# Fitting a nanobody to a helix and loop on a YdhG-like protein

How does a binder hold a surface that is greasy in one place and charged right next door? On the YdhG-like domain-containing protein from Bacteroides reticulotermitis, a helix bearing small and hydrophobic residues lies beside a loop where acidic side chains neighbor a phenylalanine. A nanobody reaching across both has to reconcile the two chemistries.

Target sequence: MITTDQYYTKFEEPLKGALLALRTYILHTDPAIREGVRYKIPFFYYKEWRLAFLWVKKKNIILGIISDYRLCPDGSKKDGMRMITIDPNEDFEIEIISRELNKQIALYKEASIQS

Starting nanobody: QVQLVESGGGLVQAGGSLRLSCAVSGRTFIIYTMGWFRQAPGKEREFVAGIIGYDGSTYVADSAKGRFTISRDNAKNSVYLQMDSLKPEDTALYYCAARHILRRRLGFGPEDFDYWGQGTQVTVSS

All structures and binding changes here are computed, with nothing measured. Residues are numbered sequentially along each chain, without an antibody numbering scheme. Each variant is built on the current lead, the best design so far, and its swaps are kept only if it takes over.

## Where CDR3 meets the helix

The first variant swaps CDR3 isoleucine 101 to leucine. The isoleucine rests on Ala21 and Thr24 of the target helix. When this swap enters the starting design, predicted binding declines sharply, and the nanobody has no reliable placement. The two side chains are equal in size and similarly greasy, so shape probably matters: isoleucine branches closer to the backbone.

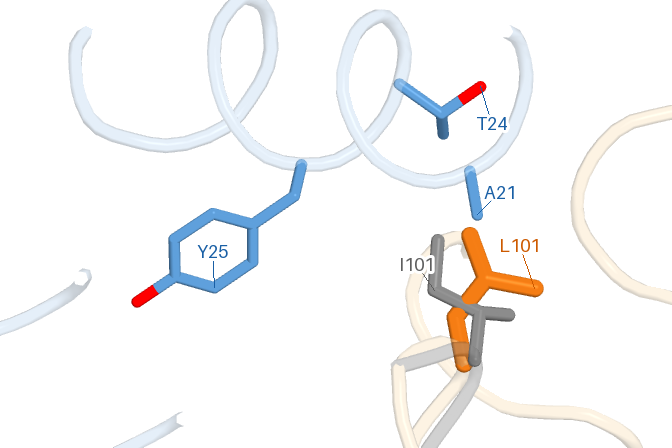
Isoleucine 101 to leucine, with the old side chain in gray, the new in orange, and target Ala21, Thr24 and Tyr25 in blue. Dashes in these pictures mark polar contacts in a single prediction; the text follows the consensus of the predictions, so the two can differ.

Next comes arginine 104 to phenylalanine. The arginine lies against target Gly17, Ala18, Glu90 and Phe92, and its backbone hydrogen-bonds to Asp91. The modelled grip tightens, and this becomes the current lead. The ring keeps target Gly17, Ala18 and Phe92 and trades Glu90 for Pro88, while binder Arg105 exchanges its backbone bond to target Asp91 for contact with Asn89. This largely nonpolar patch seems to suit a phenyl ring better than a charged chain.

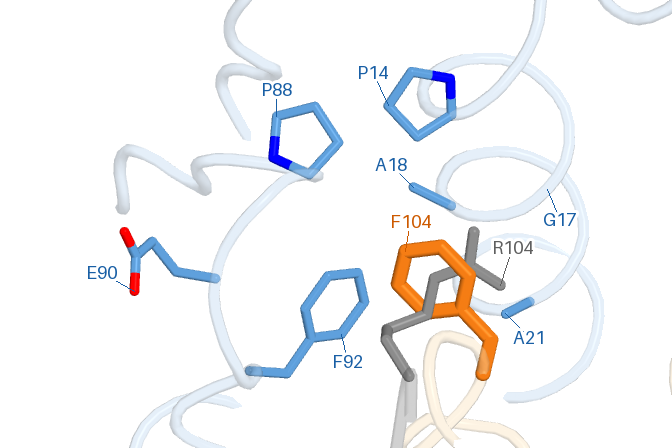
Arginine 104 to phenylalanine, near target Gly17, Ala18, Pro88, Glu90 and Phe92.

## CDR2 and the helix face

One variant combines CDR2 tyrosine 54 to serine with isoleucine 101 to lysine. The tyrosine covers target Gly17, Leu20, Ala21 and Thr24, and the isoleucine now touches Ala21, Thr24 and Tyr25. The predicted effect is strongly detrimental, with no dependable arrangement of the complex. Losing a ring and putting charge against the helix could each be costly.

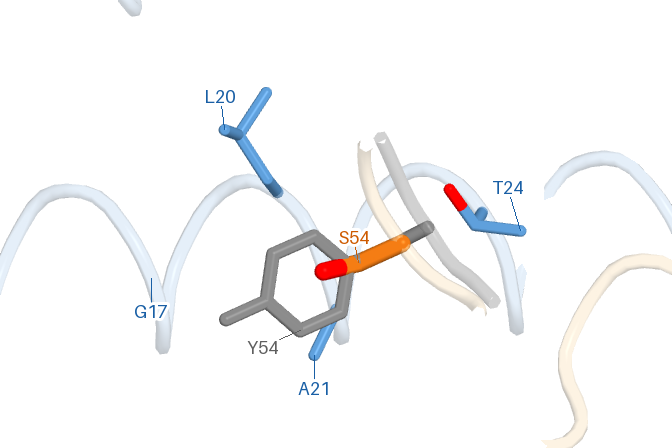
Tyrosine 54 to serine, overlaid on the earlier design's pose beside target Gly17, Leu20, Ala21 and Thr24.

The same helix contacts are at stake with tyrosine 54 to histidine and isoleucine 101 to phenylalanine. Following these swaps, the complex shows greatly impaired predicted binding, and its geometry is uncertain. Histidine may cover too little, or phenylalanine may crowd the helix.

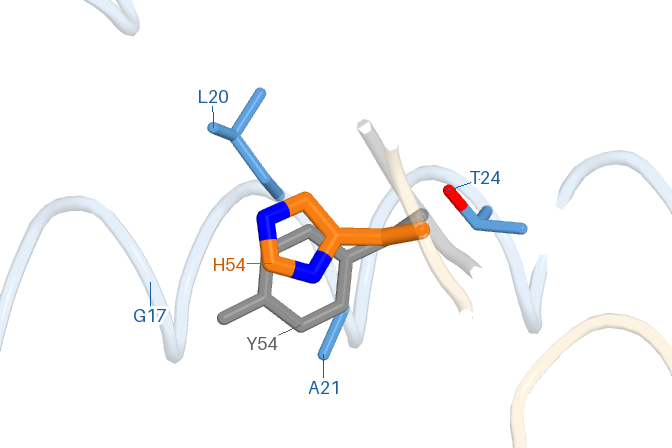
Tyrosine 54 to histidine, facing target Gly17, Leu20, Ala21 and Thr24.

Tyrosine 54 to asparagine, again on the helix, comes with arginine 105 to lysine, where the arginine touches target Asn89. When both enter the current lead, computed binding falls steeply. Binder Asn54 keeps target Leu20, Ala21 and Thr24 but loses Gly17, as does binder Phe104. Target Asp91 gains a hydrogen bond from the binder's Lys105 backbone and a salt bridge from its Arg103. These polar gains apparently cannot offset thinner coverage of the helix.

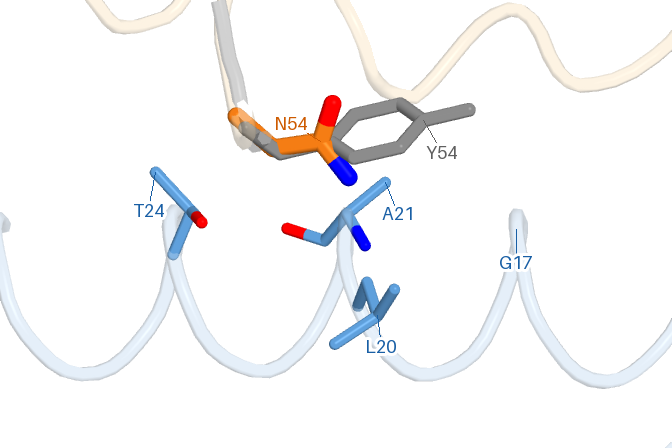
Tyrosine 54 to asparagine, beside target Gly17, Leu20, Ala21 and Thr24.

The binder is next altered by tyrosine 54 to valine and phenylalanine 104 to alanine. Both rings touch target Gly17, and the phenylalanine also meets Ala18, Pro88 and Phe92. The expected grip loosens greatly, and no convincing complex emerges. Removing both rings probably sacrifices too much packing surface.

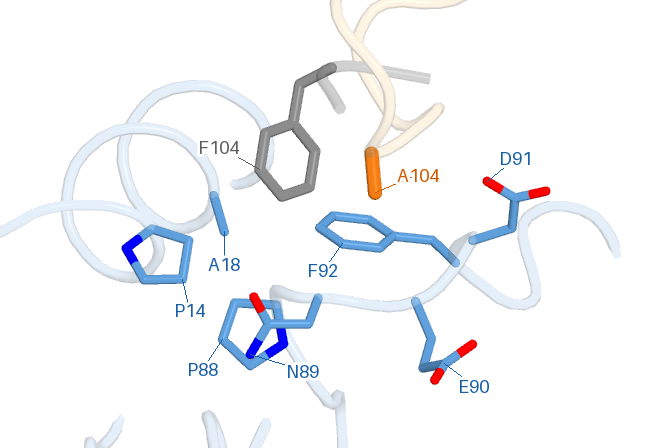
Phenylalanine 104 to alanine, near target Ala18, Pro88 and Phe92.

Tyrosine 54 to arginine, on its own, replaces the ring spanning target Gly17 to Thr24. The effect on predicted binding is severely unfavorable. The arginine packs only against target Leu20. Glycine and alanine leave a low, flat stretch on a helix, which a broad ring likely covers better than a flexible, charged chain.

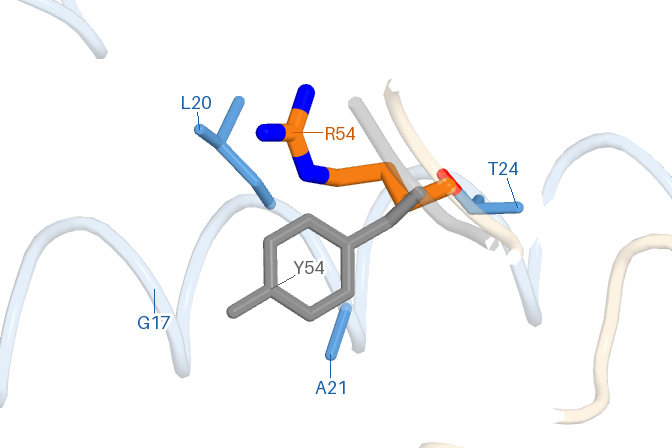
Tyrosine 54 to arginine, with target Gly17, Leu20, Ala21 and Thr24.

Another variant pairs tyrosine 54 to phenylalanine with isoleucine 101 to methionine, replacing residues that share target Ala21 and Thr24. Following the swaps, modelled binding is much weaker, with no trustworthy placement. Both replacements are hydrophobic, so greasiness alone seems insufficient. The missing hydroxyl, the missing branch or both could be responsible.

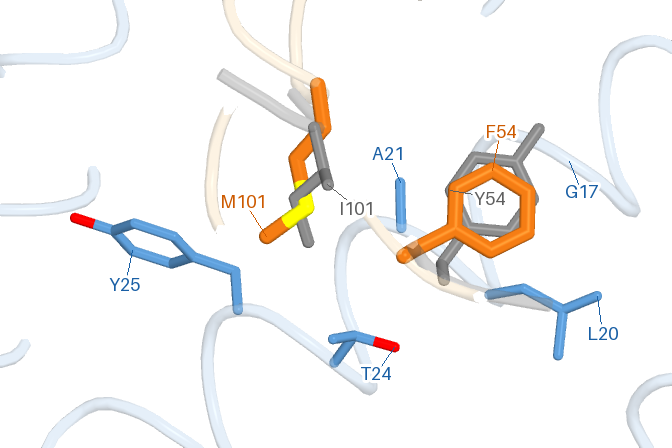
Tyrosine 54 to phenylalanine and isoleucine 101 to methionine, along target Gly17, Leu20, Ala21, Thr24 and Tyr25.

## The seam between helix and loop

Leucine 102 to phenylalanine arrives with phenylalanine 104 to proline. The leucine bridges target Ala21, Leu22 and Tyr25 to Phe92 and Ile94, while the original ring sits by Ala18 and Pro88. With both swaps introduced, predicted binding drops sharply and the binder's position is unresolved. A ring may overfill the leucine's space, and proline may distort CDR3.

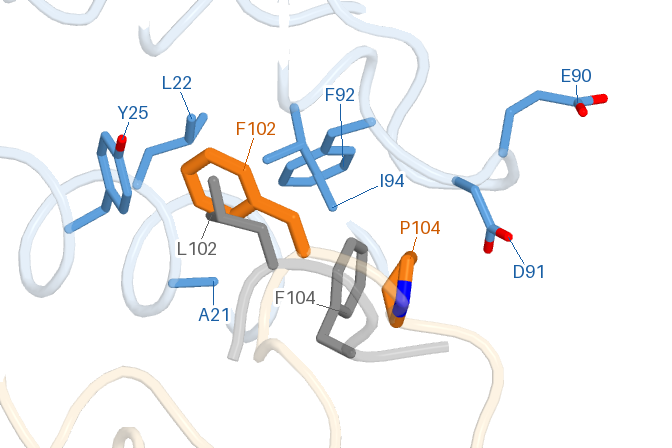
Leucine 102 to phenylalanine and phenylalanine 104 to proline, near target Leu22, Tyr25, Phe92 and Ile94.

Tyrosine 54 to threonine and leucine 102 to tyrosine alter the helix face and that same seam together. The computed grip is far looser, and no clear binding arrangement appears. Threonine offers less surface, while the new tyrosine may force bulk and a hydroxyl among nonpolar neighbors.

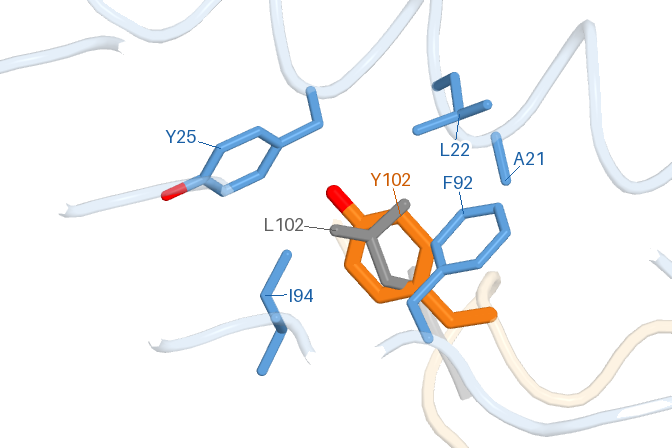
Leucine 102 to tyrosine, among target Ala21, Leu22, Tyr25, Phe92 and Ile94.

Leucine 102 to methionine, also in the seam, is paired with CDR1 threonine 28 to serine. That threonine touches the target's His28. The predicted effect is detrimental. The serine only grazes the histidine, and the methionine keeps target Ala21, Leu22 and Ile94 but loses Tyr25 and Phe92. Leucine's forked tip may fit between those rings better, though either swap could contribute.

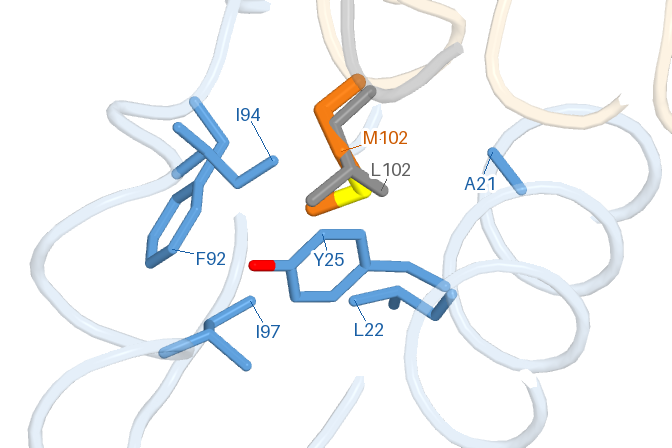
Leucine 102 to methionine, among target Leu22, Tyr25, Phe92 and Ile94.

Next are phenylalanine 104 to isoleucine and arginine 105 to serine. The ring contacts target Gly17, Ala18, Pro88 and Phe92, and the arginine meets Asn89. Following these swaps, the complex shows impaired predicted binding. The serine hydrogen-bonds to target Asp91, but the isoleucine retains only Ala18 and Phe92, suggesting that it is too short to span the patch.

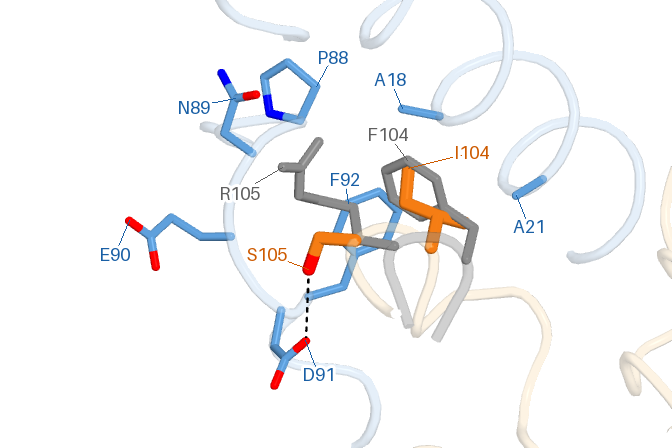
Phenylalanine 104 to isoleucine and arginine 105 to serine, near target Ala18, Pro88, Asp91 and Phe92.

Histidine 100 to tryptophan comes with isoleucine 101 to tyrosine. The histidine leans on target Tyr25 and Ile94, the isoleucine on Ala21, Thr24 and Tyr25. When both enter the current lead, modelled binding declines steeply, leaving no reliable structure to inspect. Crowding by adjacent large rings is a plausible cause.

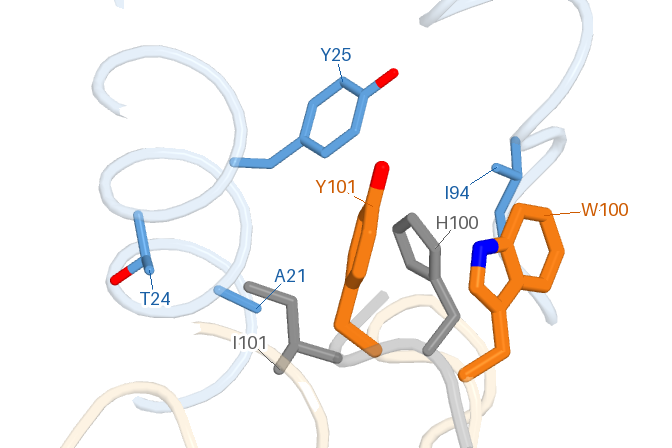
Histidine 100 to tryptophan and isoleucine 101 to tyrosine, overlaid on the earlier design's pose by target Ala21, Thr24, Tyr25 and Ile94.

## The acidic loop and the helix ends

The current lead, still carrying only the Phe104 swap, is altered by arginine 105 to histidine and leucine 106 to arginine. The old arginine touches target Asn89, and the leucine has no steady partner. The predicted grip tightens, and both swaps carry forward. Binder His105 lies along target Asn89, Glu90 and Asp91 and hydrogen-bonds to Asp91, which also forms a salt bridge with binder Arg106. Binder Arg103 gains a hydrogen bond to the target's Phe92 backbone. This polar network likely explains the gain, though neither swap can be credited alone.

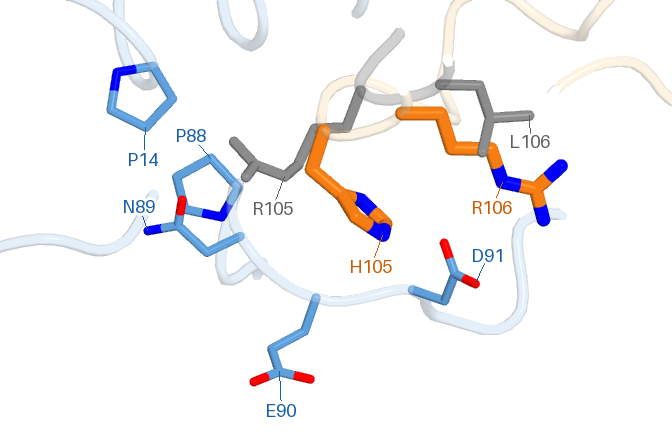
Arginine 105 to histidine and leucine 106 to arginine, beside target Asn89, Glu90 and Asp91.

Isoleucine 30 to serine is then combined with phenylalanine 104 to arginine. The isoleucine touches target Thr24 and His28, and the ring now meets Ala18, Ala21, Ile86, Pro88 and Phe92. The computed effect is strongly unfavorable. The serine merely brushes the helix, and the arginine turns to target Asn89, Glu90 and Asp91, while binder Arg103 loses its bond to target Phe92. Vacating the nonpolar patch probably costs more than the arginine's hydrogen bonds repay, although the serine may share the blame.

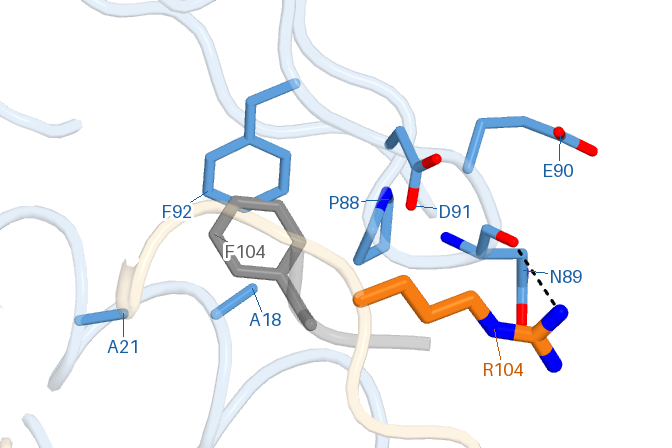
Phenylalanine 104 to arginine, with target Ala18, Pro88, Asn89, Glu90, Asp91 and Phe92.

Isoleucine 30 to glutamate changes the same contact with target Thr24 and His28, alongside glycine 53 to alanine at a CDR2 position with no steady contact. Following the pair, predicted binding improves, giving a new current lead. Binder Glu30 keeps target His28 and binder Ile31 joins it there, while binder Tyr54 loses target Thr24. The new alanine still has no consistent partner. These contacts do not clearly explain the gain.

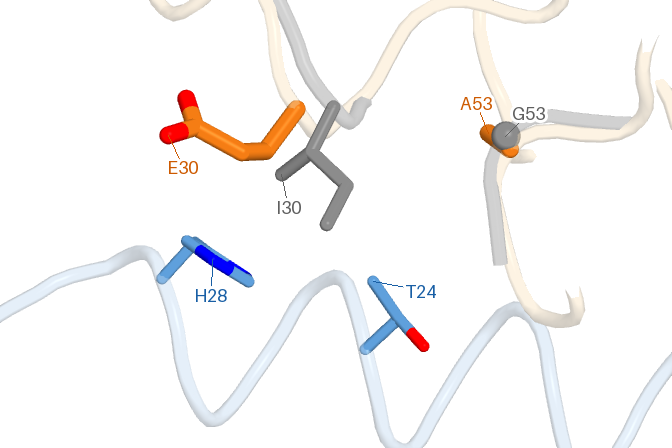
Isoleucine 30 to glutamate and glycine 53 to alanine, with target Thr24 and His28.

Phenylalanine 104 to tryptophan enlarges the ring that meets target Ala18, Ala21, Ile86, Pro88 and Phe92. When it enters the current lead, expected binding declines. Tryptophan adds target Gly17 but loses Ile86, and binder Arg103 gives up its bond to the target's Phe92 backbone. The larger ring may sit less deeply and nudge its neighbor.

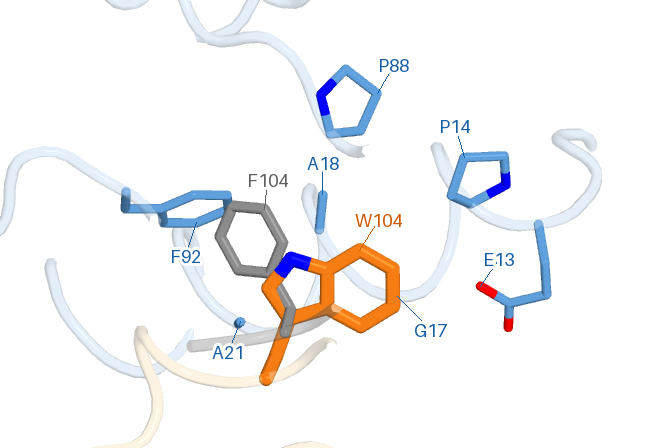
Phenylalanine 104 to tryptophan, near target Gly17, Ala18, Ala21, Pro88 and Phe92.

## The whole interface

The best design carries Glu30, Ala53, Phe104, His105 and Arg106. It is predicted to bind far better than the start, with a confidently modelled interface.

Final nanobody: QVQLVESGGGLVQAGGSLRLSCAVSGRTFEIYTMGWFRQAPGKEREFVAGIIAYDGSTYVADSAKGRFTISRDNAKNSVYLQMDSLKPEDTALYYCAARHILRFHRGFGPEDFDYWGQGTQVTVSS

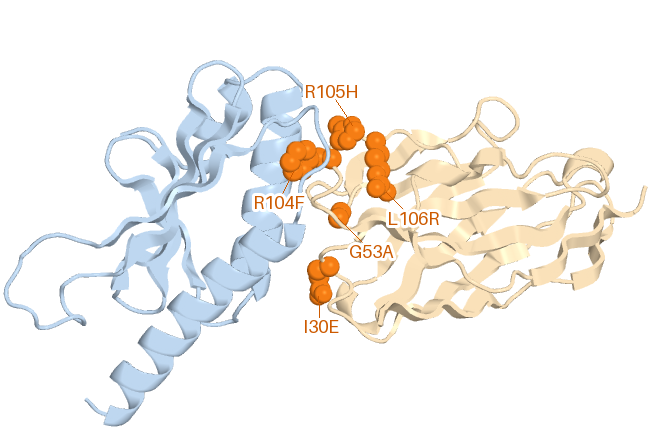
The final complex, with the target in pale blue, the binder in pale orange and side chains that differ from the start as orange spheres.

The predictions favor a closely fitted hydrophobic center. On the binder, that means Tyr54 across the flat helix face, branched Ile101 beside it, Leu102 in the seam with His100 alongside, and a phenyl ring at 104. Single swaps support the choices at 54, 101 and 104, whereas the evidence at 100 and 102 comes only from pairs.

Around that center, they favor a hydrogen-bonding side chain at binder position 105 together with a positive charge at 106, both facing target Asp91, while binder Arg103 reaches the loop's backbone. Binder Glu30 and Ala53 are favored as a pair, for unclear reasons. The predictions argue against putting charge at binder positions 54 or 104, shrinking or enlarging the central side chains, and treating similar hydrophobic residues as interchangeable.